Researcher: A mostly helical surface that mixes acidic side chains, a lysine and hydrophobic residues poses a problem: how does a binder cover the greasy parts without stranding charges away from water? Our target is a YpoC-like domain-containing protein from Sporosarcina, and the binder is an antibody Fv.

Target: MDNSKPTVTKDQIMPYFDKWESLKPEIQQLYDLKQPNASEWMIIAIANYEELLQACAPVGGSDRRTKMEPLNGEERLQFIKDKLISPFALIQLSLLYTELRKKVSRFITN

Starting design: VH: EVQLVESGGGLIQPGGSLRLSCAASGFTFRVYDMSWVRQAPGKGLEWVSVIDNSRYTYYADSVKGRFTISRDNSKNTLYLQMSSLRAEDTAVYYCARILNPKDRYWGQGTMVTVSS VL: DIQMTQSPFTLSASVGDRVTITCRASQSIGNRLNWYQQKPGKAPKLLIYAASNLQSGVPSRFSGSESGTDFTLTISSLQPEDFATYYCQQGPLIRETFGQGTKVEIK

Modeller: Every structure and effect on binding here is a computational judgement, not a measurement. Numbering runs sequentially along each chain. Binder residues carry HC or LC for heavy or light chain; all others are the target's.

Researcher: Would HC Asn53Ala/LC Ile29Trp make binding worse or better?

Modeller: Worse, by prediction, so we keep the starting design. Neither version has a reliable pose, which leaves no contacts to explain the result.

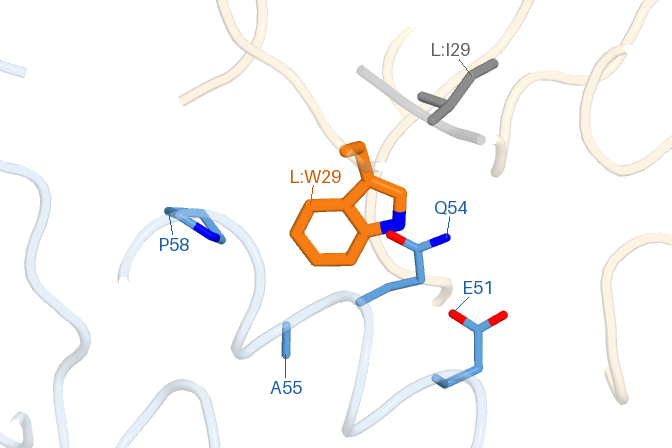
LC Ile29Trp is shown with target Glu51 and Gln54, the old side chain gray, the new one orange and target residues blue. In every panel, a dashed line is a polar contact in that particular model; a bond that most other predictions lack is treated as absent in the text.

Researcher: Does HC Ser54Arg/HC Leu99Ile give better affinity than the start?

Modeller: No, predicted affinity is poorer, and the pair is dropped. It adds a charge to CDR-H2 and moves a side-chain branch in CDR-H3, but the pose remains too uncertain to interpret.

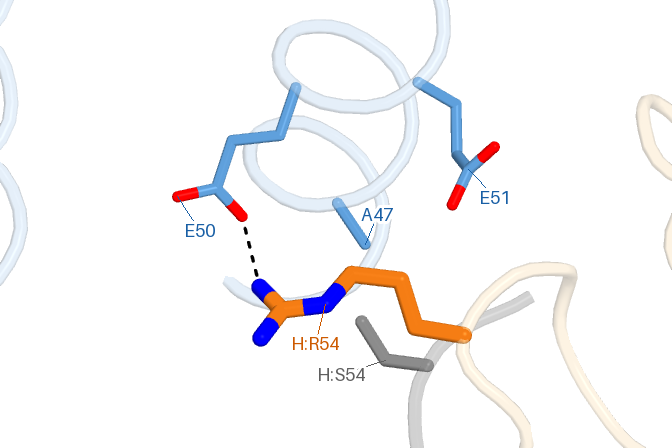
HC Ser54Arg is shown with target Ala47, Glu50 and Glu51, the old binder overlaid on the new pose.

Researcher: Does HC Val31Asn/HC Ser54Met outperform the start?

Modeller: No, it is predicted to underperform and is discarded. CDR-H1 becomes more polar and CDR-H2 greasier, again without a dependable pose to suggest a cause.

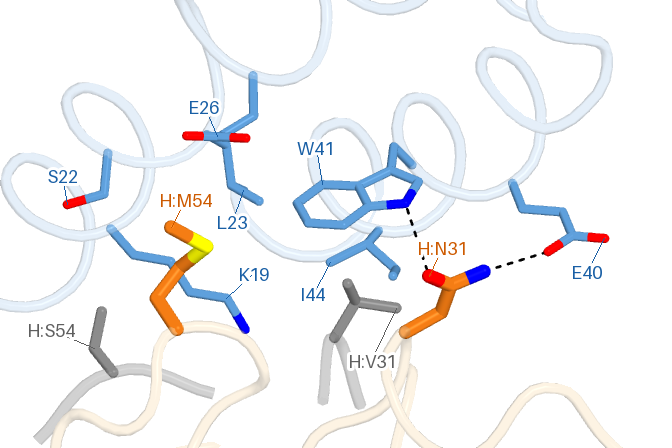
HC Val31Asn/HC Ser54Met is shown with target Lys19, Ser22, Trp41 and Ile44.

Researcher: Would HC Asp52Gln/HC Pro101Asn weaken binding or strengthen it?

Modeller: Strengthen it greatly, in the prediction, making this the best design so far. A credible pose appears, with HC Gln52 in CDR-H2 resting against target Pro15 and HC Asn101 in CDR-H3 grazing Glu51. Removing a negative charge may suit this acidic surface, and replacing proline frees the backbone, but the two effects cannot be separated.

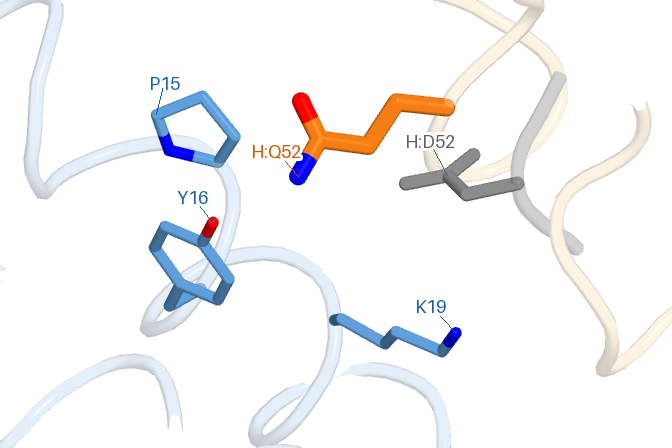
HC Asp52Gln is shown with target Pro15, Tyr16 and Lys19.

Researcher: Does adding HC Phe27Ile/LC Pro92Ser improve on that affinity?

Modeller: No, computed affinity is far poorer, so neither stays. HC position 27 has no stable target contact either way, while LC Ser92 loses the proline's light touch on Glu51. The pose shifts, removing packing between HC Leu99 and Ala47, HC Asn100 and Glu51, and LC Ser28 and Gly60. The original residues may support the shapes of their loops.

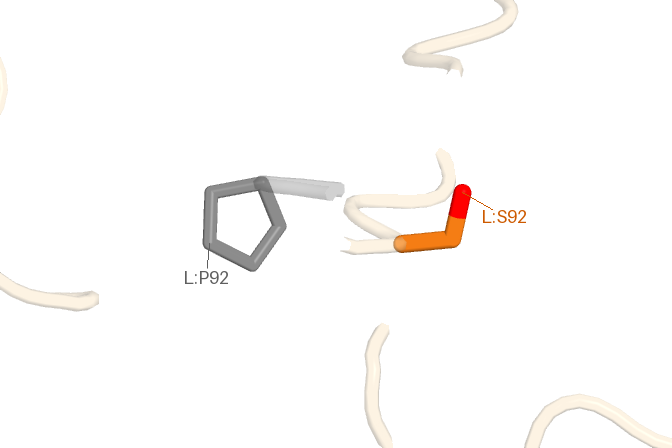
LC Pro92Ser is shown with the old binder overlaid on the new pose and no target residue close enough to draw.

Researcher: Does HC Asn53Asp/HC Leu99Phe beat the best design so far?

Modeller: No, it is predicted to bind worse and is set aside. HC Phe99 covers Ile44 and Ala47 as leucine does. HC Asn53 lies against Lys19, whereas aspartate only skims Asp18, Lys19 and Ser22, perhaps repelled by Asp18. Elsewhere, HC Arg55 meets Asp18 and LC Ile94 meets Asp11, while LC Ser28 leaves Gly60.

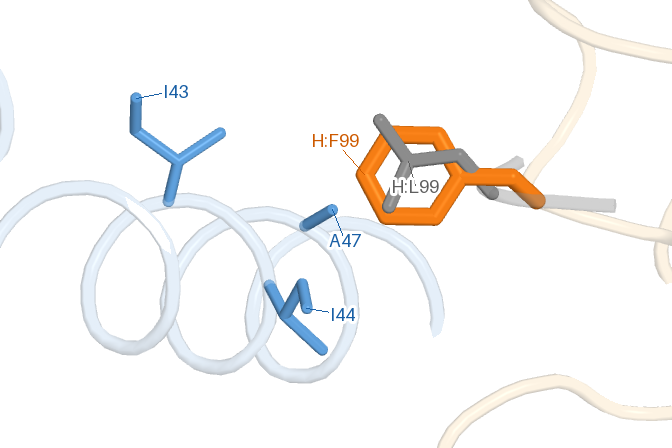
HC Leu99Phe is shown with target Ile43, Ile44 and Ala47.

Researcher: Would HC Asp103Ala/LC Gln55Ala hurt or help?

Modeller: It helps predicted binding, and both mutations carry forward. Neither position, in CDR-H3 and CDR-L2 respectively, holds a steady target contact before or after. However, HC Asn100 trades packing against Glu51 for a backbone hydrogen bond to it and a hydrogen bond to Glu50. The benefit seems indirect, perhaps through loop shape or reduced negative charge, and comes despite HC Asp33 now lying near the like-charged Glu51.

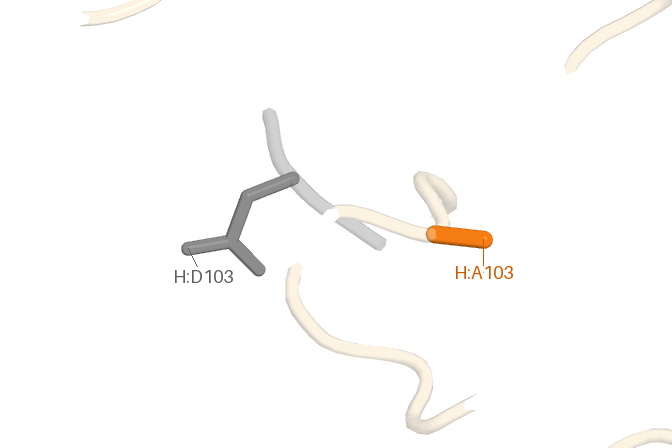
HC Asp103Ala is shown with the old binder overlaid on the new pose and no target residue within drawing range.

Researcher: Does HC Asp33Trp/HC Asn100His raise affinity?

Modeller: No, modelled affinity falls, so we leave it. HC His100 preserves the asparagine's hydrogen bonds. HC Trp33 leans on Pro15 and Tyr16 but gives up the aspartate's salt bridge to Lys19, a plausible cost. HC Gln52 and HC Tyr56 gain contacts, while HC Asn53 loses its packing with Lys19 and HC Leu99 with Ile44.

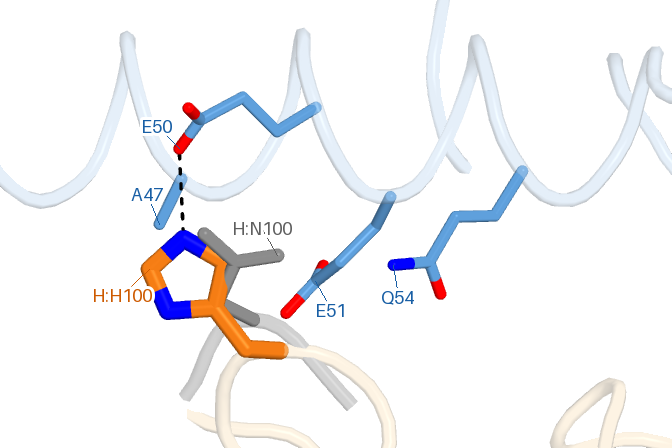
HC Asn100His is shown with target Ala47, Glu50, Glu51 and Gln54.

Researcher: Is it fair to say HC Tyr32Thr/LC Leu93His outperforms the best design so far?

Modeller: No, it is predicted to fall far short and is dropped. HC Tyr32 sits against Ile44, but the smaller threonine merely brushes Lys19. LC His93 replaces a faint Tyr16 contact with a hydrogen bond to Glu51, while the pose shifts and HC Asn100 loses its backbone bond to that glutamate. The new bond apparently cannot repay those losses.

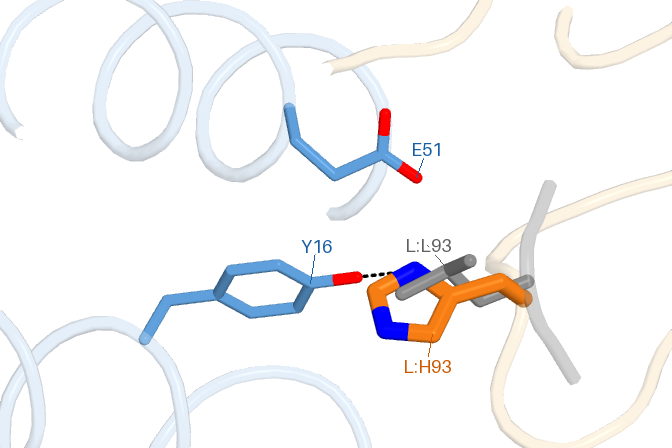
LC Leu93His is shown with target Tyr16 and Glu51.

Researcher: Would binding be worse or better with HC Arg30Tyr/HC Tyr56Ile?

Modeller: Far worse, as computed, so both originals stay. HC Arg30 forms a salt bridge with Glu26 and lies against Trp41; HC Tyr56 covers Pro15 and Asp18 and hydrogen-bonds to the latter. The variant has no trustworthy pose, suggesting that at least one is an anchor.

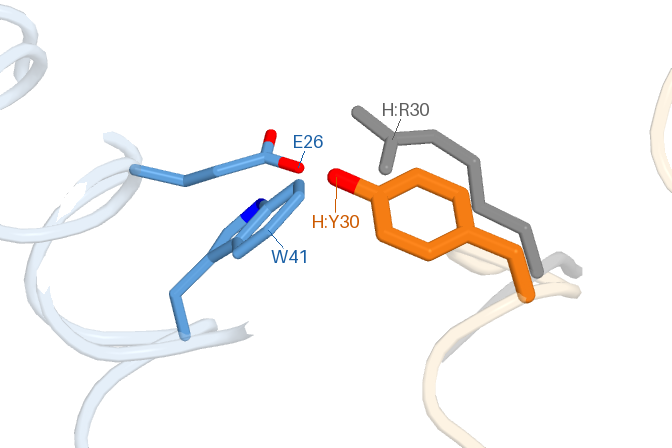
HC Arg30Tyr is shown with target Glu26 and Trp41, the variant overlaid on the earlier pose.

Researcher: Does HC Tyr56Phe/HC Asn100Arg bring better affinity?

Modeller: No, much poorer predicted affinity, and it is discarded. The antibody sits differently: HC position 56 moves from Pro15 and Asp18 to Ile43, Ile44 and Ala47, while HC position 100 abandons Ala47, Glu50 and Glu51 for a salt bridge with Asp18. The original hydrogen bonds may help set the orientation.

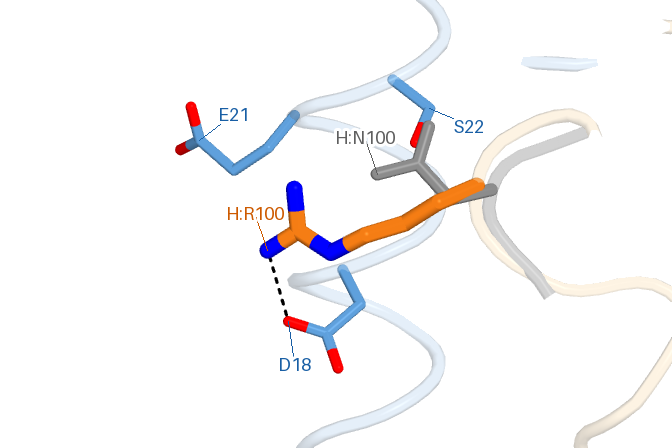
HC Asn100Arg is shown with target Asp18, Glu21 and Ser22, the old binder overlaid on the new pose.

Researcher: Does HC Arg30Ile/HC Tyr32Asn outdo the best design so far?

Modeller: No, it is expected to bind far worse and is not kept. Isoleucine cannot reproduce the Glu26 salt bridge, and asparagine lacks the ring that covers Ile44. No reliable pose remains, and either loss could be responsible.

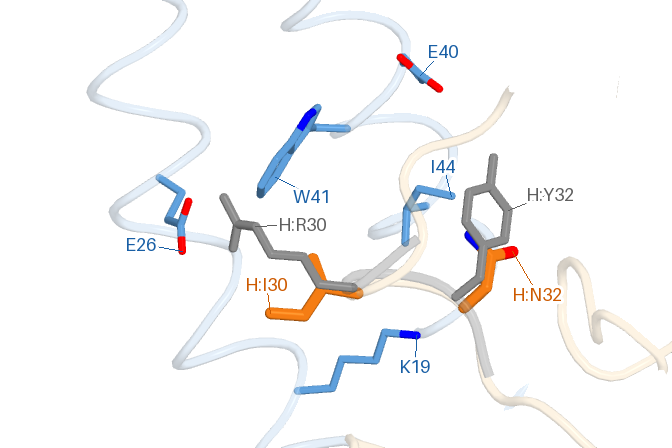
HC Arg30Ile/HC Tyr32Asn is shown with target Glu26, Glu40, Trp41 and Ile44, the variant overlaid on the earlier pose.

Researcher: Would HC Tyr32Trp/HC Asn101Val make a weaker or stronger binder?

Modeller: Weaker, by prediction, so we pass over it. HC Trp32 retains the Ile44 contact and adds packing and a hydrogen bond with Glu40. HC Val101, though, only grazes Glu51, losing the asparagine's backbone bond to it and its hydrogen bond to Gln54. HC Asn100 also loses its Glu51 bond. Damage to this polar network is the likelier cause, though the round does not isolate it.

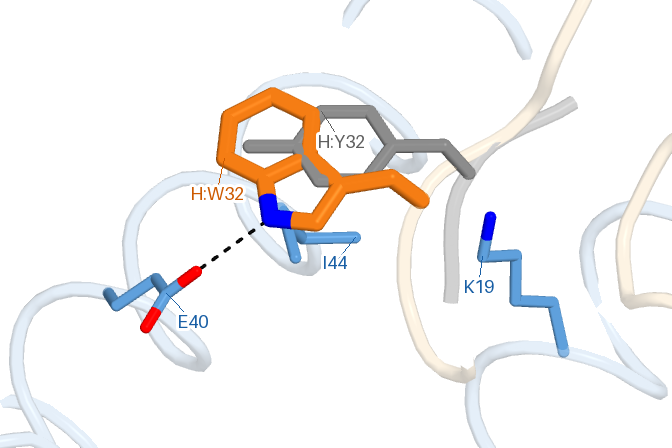
HC Tyr32Trp is shown with target Lys19, Glu40 and Ile44.

Researcher: Does HC Val31Pro/LC Glu96Ile improve affinity?

Modeller: Yes, predicted affinity is better, and both join the best design so far. HC Pro31 keeps valine's backbone hydrogen bond to Lys19 and its fit against Trp41 and Ile44. LC position 96, in CDR-L3, has no stable target contact in either form. New hydrogen bonds link HC Tyr32 to Glu40 and HC Asn53 to Ser22. Proline may steady CDR-H1 and shedding another acid may help, but neither earns the credit alone.

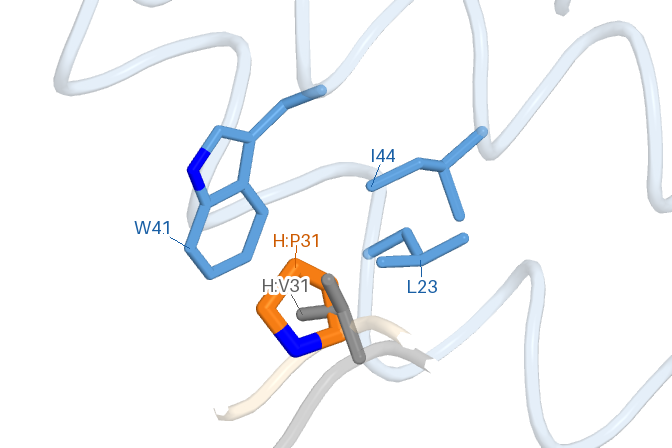
HC Val31Pro is shown with target Leu23, Trp41 and Ile44.

Researcher: Does HC Tyr56Phe/LC Arg32Lys outperform that design?

Modeller: No, modelled binding is far worse, and the pair is dropped. The pose changes, with LC position 32 leaving Gln54 for a salt bridge with Glu26. HC Phe56 again lands on Ile43, Ile44 and Ala47 instead of Pro15 and Asp18. Seeing this twice suggests that the tyrosine hydroxyl matters, although both rounds include another mutation.

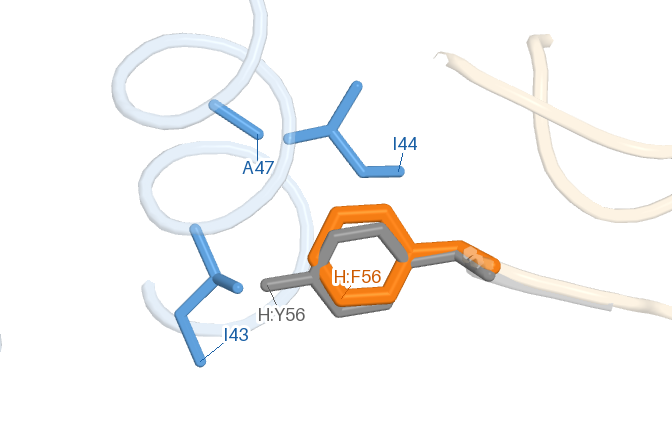
HC Tyr56Phe is shown with target Ile43, Ile44 and Ala47, the old binder overlaid on the new pose.

Researcher: Would HC Gln52Ile/HC Asn100Asp hinder binding or aid it?

Modeller: It greatly hinders predicted binding, so neither stays. In a different pose, HC position 52 exchanges light contact with Pro15 and Tyr16 for packing against Ile44. HC position 100 ends up on Ser22, without its hydrogen bonds to Glu50, Glu51 and Gln54. Those glutamates would plausibly repel an aspartate.

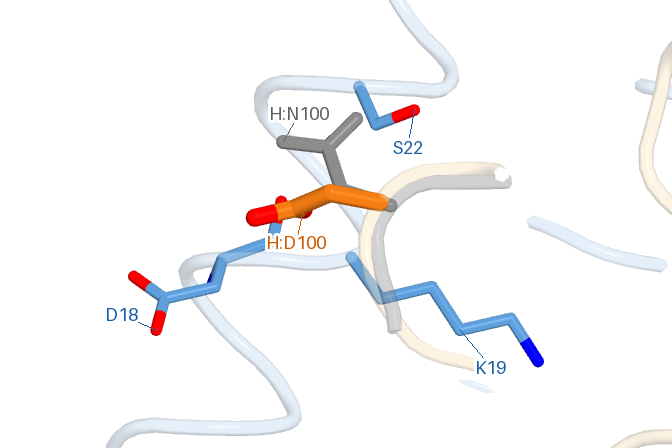
HC Asn100Asp is shown with target Asp18, Lys19 and Ser22, the old binder overlaid on the new pose.

Researcher: Does LC Arg32Gln/LC Leu93Ile give higher affinity?

Modeller: No, predicted affinity is about equal, so the design stays unchanged. LC Gln32 still lies against Gln54 and adds a hydrogen bond to it. LC Ile93 keeps a faint touch on Tyr16 but not Glu51, and LC Gln27 reaches Val59. The arginine's charge seems dispensable in this pairing.

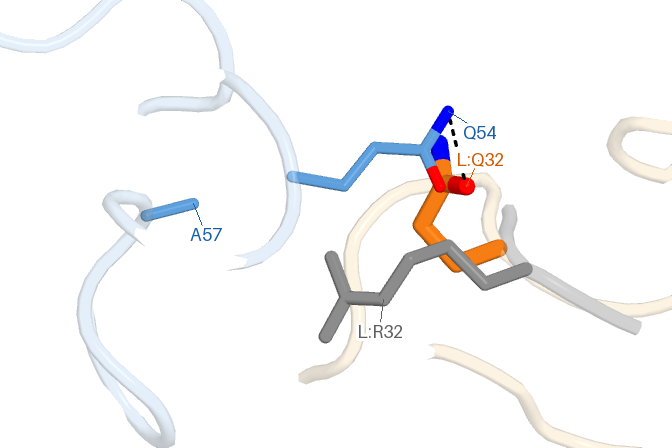
LC Arg32Gln is shown with target Gln54 and Ala57.

Researcher: Which design is best overall?

Modeller: The one carrying HC Val31Pro/HC Asp52Gln/HC Pro101Asn/HC Asp103Ala/LC Gln55Ala/LC Glu96Ile. It has a confidently modelled interface and is predicted to bind far better than the start.

Final design: VH: EVQLVESGGGLIQPGGSLRLSCAASGFTFRPYDMSWVRQAPGKGLEWVSVIQNSRYTYYADSVKGRFTISRDNSKNTLYLQMSSLRAEDTAVYYCARILNNKARYWGQGTMVTVSS VL: DIQMTQSPFTLSASVGDRVTITCRASQSIGNRLNWYQQKPGKAPKLLIYAASNLASGVPSRFSGSESGTDFTLTISSLQPEDFATYYCQQGPLIRITFGQGTKVEIK

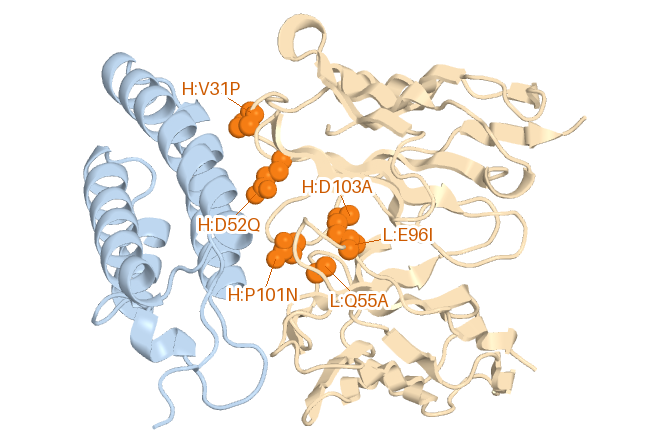
The final complex is shown with the target pale blue, the binder pale orange and side chains that differ from the start as orange spheres.

Researcher: So what does this target want from a binder?

Modeller: The predictions favor a heavy-chain interface that combines hydrophobic cover with matched polar groups. HC Thr28, HC Pro31, HC Tyr32 and HC Leu99 cover the patch formed by Trp41, Ile44 and Ala47, with the tyrosine also bonding to Glu40. Opposite charges pair HC Arg30 with Glu26, HC Arg55 with Asp18, and HC Asp33 with Lys19. HC Tyr56 offers a ring to Pro15 and a hydrogen bond to Asp18. Neutral amides suit HC position 53, beside Ser22, and HC positions 100 and 101, facing Glu50, Glu51 and Gln54. The light chain adds a contact with Gln54 through LC position 32, where arginine or glutamine serves.

They also favor the variants that shed acids at HC positions 52 and 103 and LC position 96. They disfavor those that put acids at HC positions 53 or 100, break the Glu26 or Lys19 salt bridges, shrink HC Tyr32, or strip the polar groups from HC Tyr56 or HC Asn101. Because the mutations come in pairs, each single-position preference remains an inference.